Substitutions in a nanobody modelled against a Neisseria peptidase domain protein

The target is the Peptidase S24/S26A/S26B/S26C domain-containing protein from Neisseria.

Target sequence: MDSQAIRLYENHQSNQQDKQIFHGMGDFGGLDLVMYRPESDCMKPAILKSDVVGLLPCESYQGCGVYLVMVRGIDEPILRRVARSPKGLHLICDNELYQSDIAKPDDVAFLGRVKRLYRLHEL

Starting nanobody, numbered sequentially along the chain: DVQLVESGGGVVQPGGSLRLSCVASGYTFSIFLMGWYRQAPGKEREKVAHIARTGWTDYADSAKGRFTISRDESKNTVYLQMNSLRPEDTAAYYCRAMTLLFGNSYWGQGTLVTVSS

None of these binders has been made or assayed, and all structures and binding effects are computed.

In the first step, F32Y+F102W is predicted to reinforce the interaction. In CDR3, W102 keeps the backbone hydrogen bond and packing that F102 has with target M35, adds packing on target R37 and V52, and hydrogen-bonds to R37 through its backbone. The larger ring plausibly covers more of this surface. The pose shifts, and CDR1 residue 32 moves from target L111 to P57. The contributions cannot be separated, and both substitutions enter the working design.

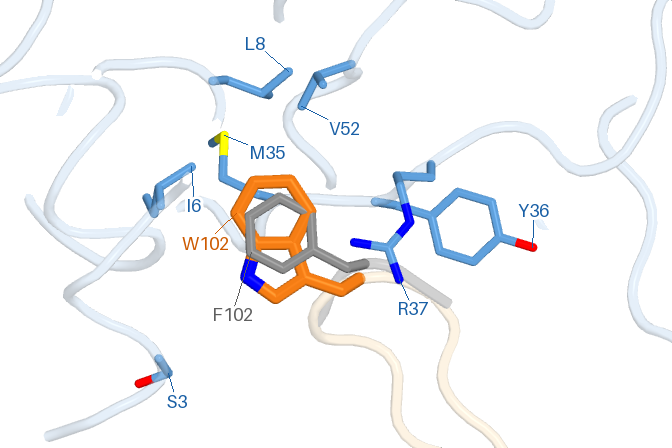
F102W beside target M35, R37 and V52, with the old side chain in gray, the new one in orange and target residues in blue. Here and below, any dashes link polar atoms that lie close in one sampled model; the description keeps to bonds found in a majority of the models.

As a variant of the working design, D58G+L101Y is predicted to be a far weaker binder. Glycine gives up the packing of CDR2 residue D58 on target R72 and its hydrogen bond to the target G73 backbone. Y101 stays on target V34 but exchanges G24 for I21. In the shifted pose, binder L33 and K47 lose packing on target M70 and D75, suggesting that D58 helps seat this side of the nanobody.

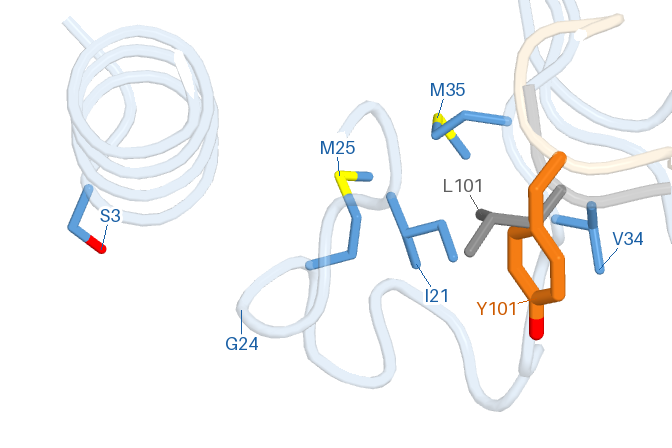
L101Y with target I21, G24 and V34.

The predicted effect of R53G+G103A+N104P on binding is a large reduction. Binder R53 and G103 have only marginal contacts to lose, but N104 gives up a hydrogen bond to target R37. Alanine and proline both restrict the backbone more than the residues they replace, so an altered CDR3 shape may explain why the pose moves and binder L100 leaves target L55.

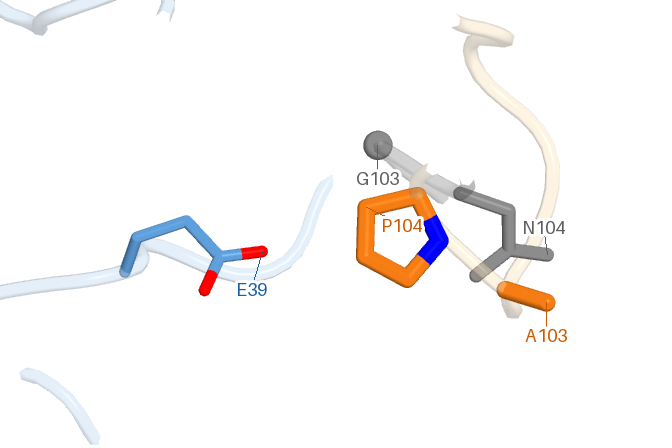
G103A+N104P near target E39, with the old binder laid onto the new pose.

With W56Y+L100V, the modelled interaction is severely undermined, and no reliable pose emerges. In the working design, CDR2 residue W56 lies against target M70, V71, R72, D107, V108 and A109 and hydrogen-bonds to the D106 backbone. CDR3 residue L100 rests on target V34, L55 and P57. Both replacements are smaller and probably leave nonpolar surface uncovered.

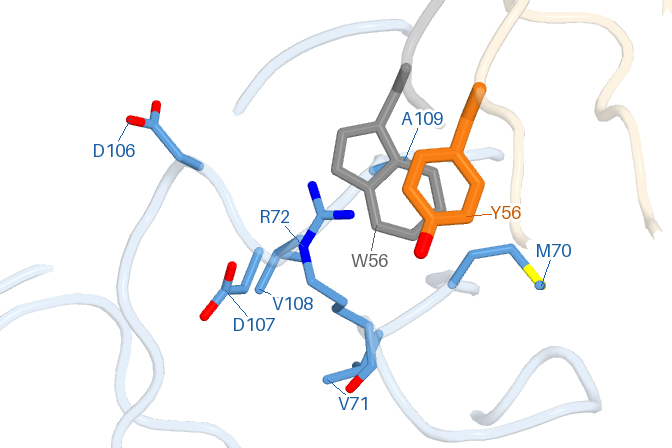
W56Y with target M70 to R72 and D106 to A109.

The F29I+W102E variant is expected to bind much more weakly than the working design. I29 loses the contact of F29 with target M25, and E102 retains none of the tryptophan's contacts with target M35, R37 and V52, including the backbone hydrogen bonds. A charged carboxylate seems a poor substitute for a broad ring on this partly nonpolar patch, even with an arginine nearby.

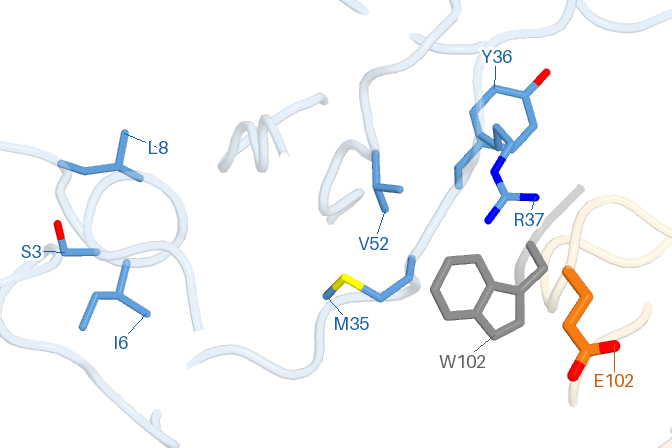
W102E with target M35, R37 and V52.

The computed effect of G103N+N104G is an improvement in binding. G103 only brushes target Y36 and E39, whereas N103 packs on Y36 and R37 and hydrogen-bonds to E39 and the R37 backbone. Residue 104 loses its bond to target R37, so the amide in effect moves one position along CDR3, where it appears better placed. Binder R53 also gains a salt bridge with target E59. Both substitutions are carried forward.

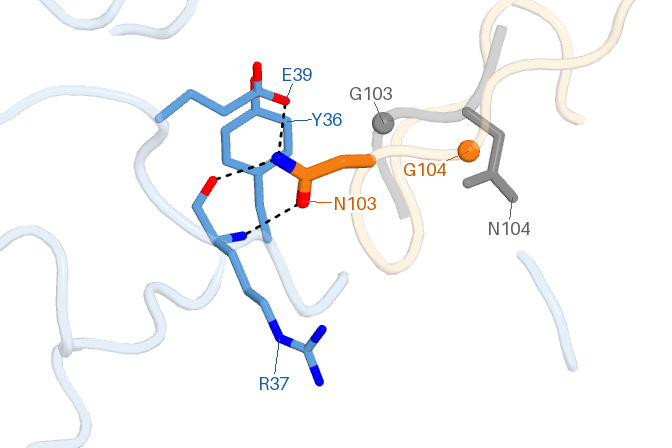
G103N+N104G with target Y36, R37 and E39.

H50R+R53T is predicted to undermine the interaction heavily. R50 keeps the histidine's packing on target D75 and adds hydrogen bonds to the I74 and D75 backbone, while T53 forfeits the salt bridge with target E59. As the pose shifts, framework K47 loses its salt bridge and packing with target D75, and binder D58 loses its bond to target G73. The long arginine may disrupt more of this network than it adds.

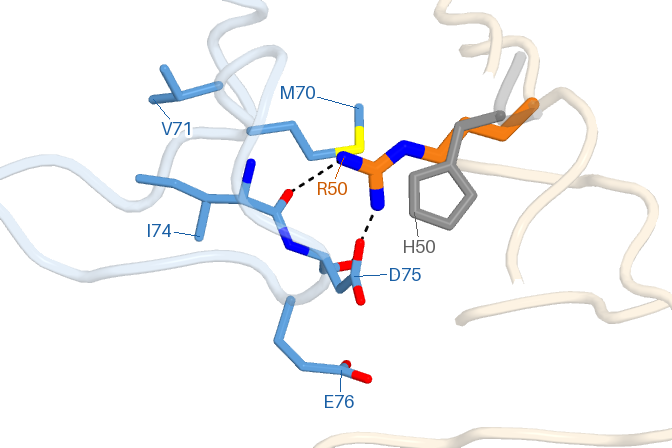
H50R with target I74, D75 and E76.

Relative to the working design, Y32Q+N103Y is a far weaker binder in the model. Q32 merely grazes target P57 and L111, where Y32 packs on L111. Y103 abandons the asparagine's contacts with target Y36, R37 and E39 and lies against Q16. Binder W102 also loses its hold on target M35, which suggests that a bulky ring at 103 displaces the neighbouring part of CDR3.

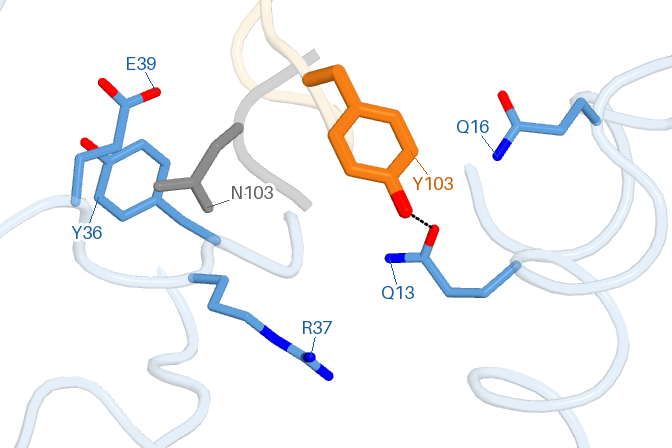
N103Y with target Q16, Y36, R37 and E39.

For A52L+T57I+T99R, the predicted effect on binding is an improvement. T99 has no stable contact, but R99 reaches from CDR3 to form a salt bridge with target D18. In CDR2, L52 comes just within reach of target A109 and L111, and I57 keeps the threonine's backbone hydrogen bond to target R72. The new charge pair is a plausible source of the gain, although it is not isolated. The pose shifts and the salt bridge from binder R53 to target E59 disappears, so that bridge seems dispensable. All three substitutions join the working design.

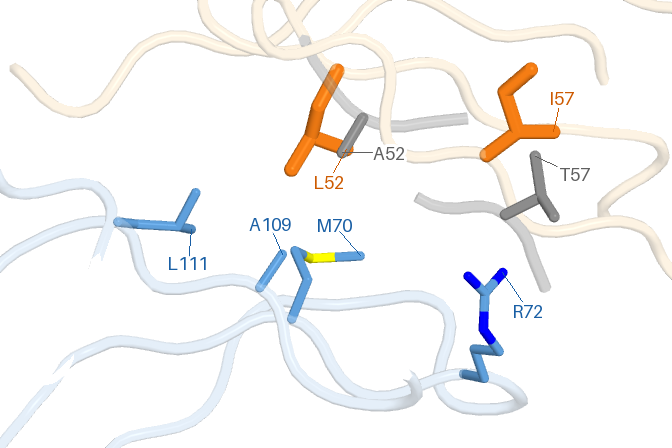
A52L+T57I with target M70, R72, A109 and L111.

Under T28V+F29D+L101E, the predicted interaction is essentially undisturbed. Binder residue 28 has no lasting contact in either form, D29 loses the phenylalanine's packing on target R7, and E101 only skims target V34, on which L101 packs. In the shifted pose, binder W102 gains contacts with target D18, K19 and F22, perhaps offsetting the losses. The working design is unchanged.

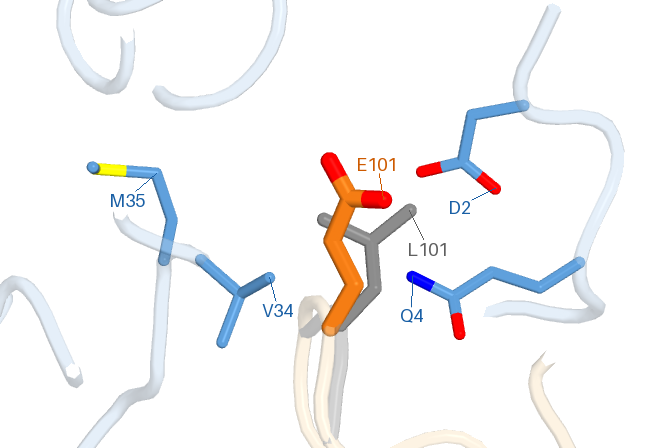
L101E near target V34 and M35, with the old binder laid onto the new pose.

As a variant of the working design, W56V+N103Y is predicted to bind far more weakly, and it cannot be placed with confidence. Valine can neither span the target surface from M70 to A109 as W56 does nor donate a side-chain hydrogen bond to D106. Tyrosine removes the amide that bonds to target R37 and E39. The pose survives N103Y in an earlier step but is unresolved whenever W56 is replaced, which points to the tryptophan as an anchor.

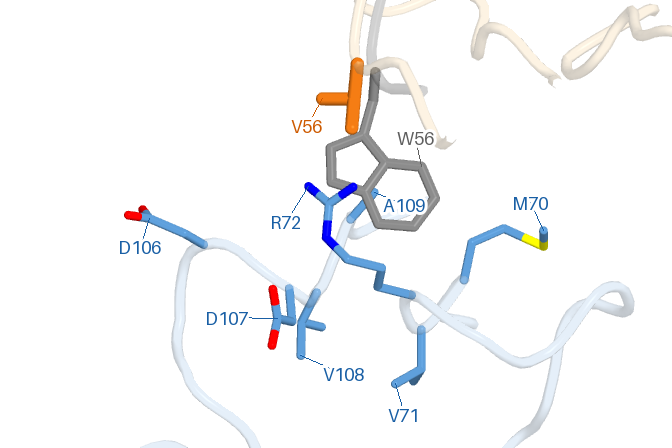
W56V with target M70 to R72 and D106 to A109.

The effect of S30R+R96K+N103I is a large reduction in computed binding. R30 adds only glancing contacts near target V34, and K96 preserves the arginine's salt bridge with target E76. I103 loses the asparagine's contacts, and binder W102 again separates from target M35, this time leaving V52 as well. The pattern suggests that the small polar side chain at 103 helps keep its neighbour seated.

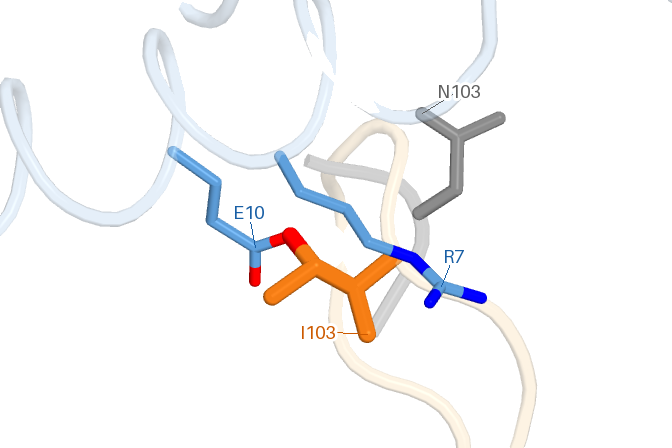
N103I near target R7 and E10, with the old binder laid onto the new pose.

Y27S+S30T is predicted to leave the interaction about as strong as before. Binder Y27 has only fleeting contact with target R7 and D18, S27 has none that persists, and residue 30 stays off the target as either serine or threonine. Although the pose shifts, these CDR1 side chains appear to contribute little. The working design is retained.

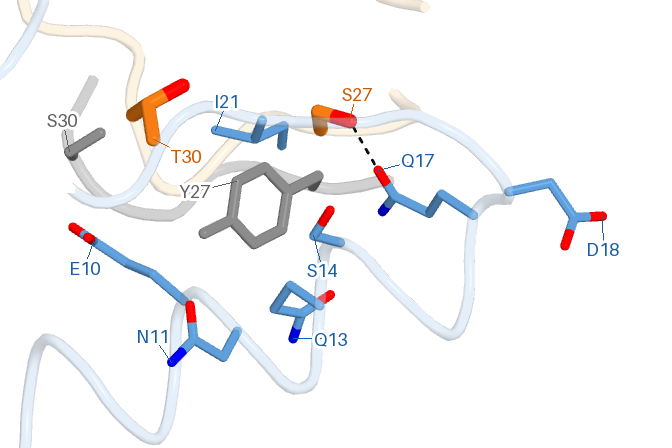
Y27S+S30T near target Q17, D18 and I21.

Compared with the working design, Y27H+L33S is expected to be a much weaker binder. H27 makes no sustained contact, and S33 loses the packing of L33 on target M70. The pose shifts, and binder Y32, H50 and W102 lose contacts with target L111, D75 and M35, respectively. Since position 27 tolerates serine, the likelier cause is the loss of CDR1 leucine from the nonpolar methionine.

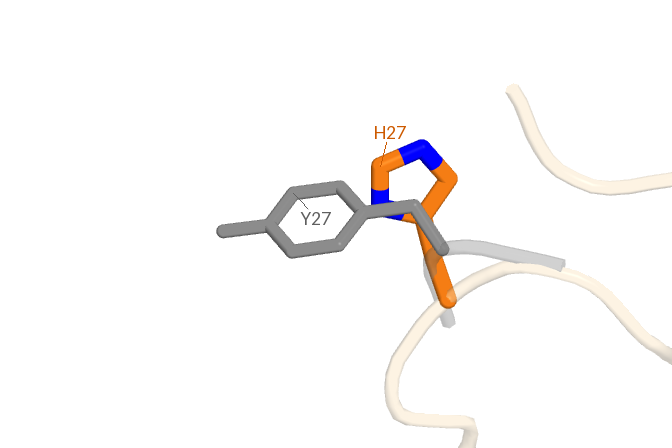
Y27H with the old binder laid onto the new pose and no target residue close enough to draw.

The modelled effect of L33S+L101V+G104D on binding is a steep reduction. S33 again fails to reach target M70, while V101 preserves the leucine's packing on target V34. D104, replacing a glycine with no stable contact, scarcely meets target R37, and binder N103 loses its packing and hydrogen bond there. The result supports a role for L33, although a side chain at 104 may also disturb CDR3.

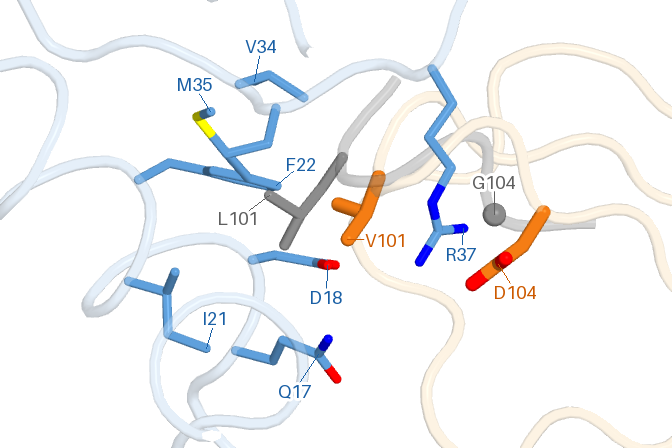
L101V+G104D with target V34, M35 and R37.

With S30F+D58R, the predicted interaction is greatly undermined. F30 gains packing on target V34, which S30 does not contact. R58 keeps the bond to the target G73 backbone but trades packing on R72 for packing and a salt bridge with D75. The pose shifts, and binder K47, T54 and W56 lose contacts with target D75, E59 and D106, respectively. As with H50R, an added arginine near target D75 may compete with the existing arrangement.

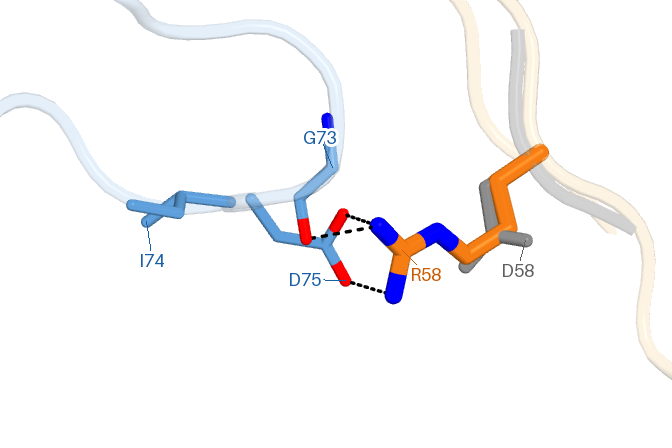
D58R near target G73, I74 and D75, with the old binder laid onto the new pose.

The best design overall carries F32Y+A52L+T57I+T99R+F102W+G103N+N104G. It is predicted to bind far better than the starting nanobody, and its interface is modelled with confidence.

Final sequence: DVQLVESGGGVVQPGGSLRLSCVASGYTFSIYLMGWYRQAPGKEREKVAHILRTGWIDYADSAKGRFTISRDESKNTVYLQMNSLRPEDTAAYYCRAMRLLWNGSYWGQGTLVTVSS

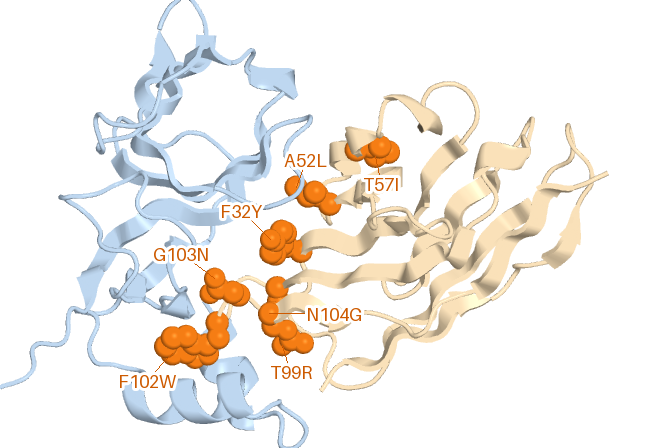
The whole final complex, with the target in pale blue, the binder in pale orange and side chains that differ from the start as orange spheres.

Because every step combines substitutions, the preferences at individual positions are inferences. The predictions favor tryptophan at binder position 56, covering target M70 to R72 and D107 to A109, and at 102, against target M35, R37 and V52. They favor asparagine at 103 for hydrogen bonds to target R37 and E39, followed by glycine at 104. Nonpolar packing comes from binder L33 on target M70, Y32 on L111, and L100 on P57 and L111. Binder K47, R96 and R99 supply positive charges for target D75, E76 and D18, while H50 and D58 support the contact with the target loop from R72 to D75.

Binder positions 27 to 30 and 101 accept some changes without a clear predicted gain or loss. The predictions weigh against smaller residues at 33 or 56, an acid at 102, bulky or nonpolar replacements for N103, glycine at 58, and extra arginines at 50 or 58, whose new contacts come with the loss of established ones.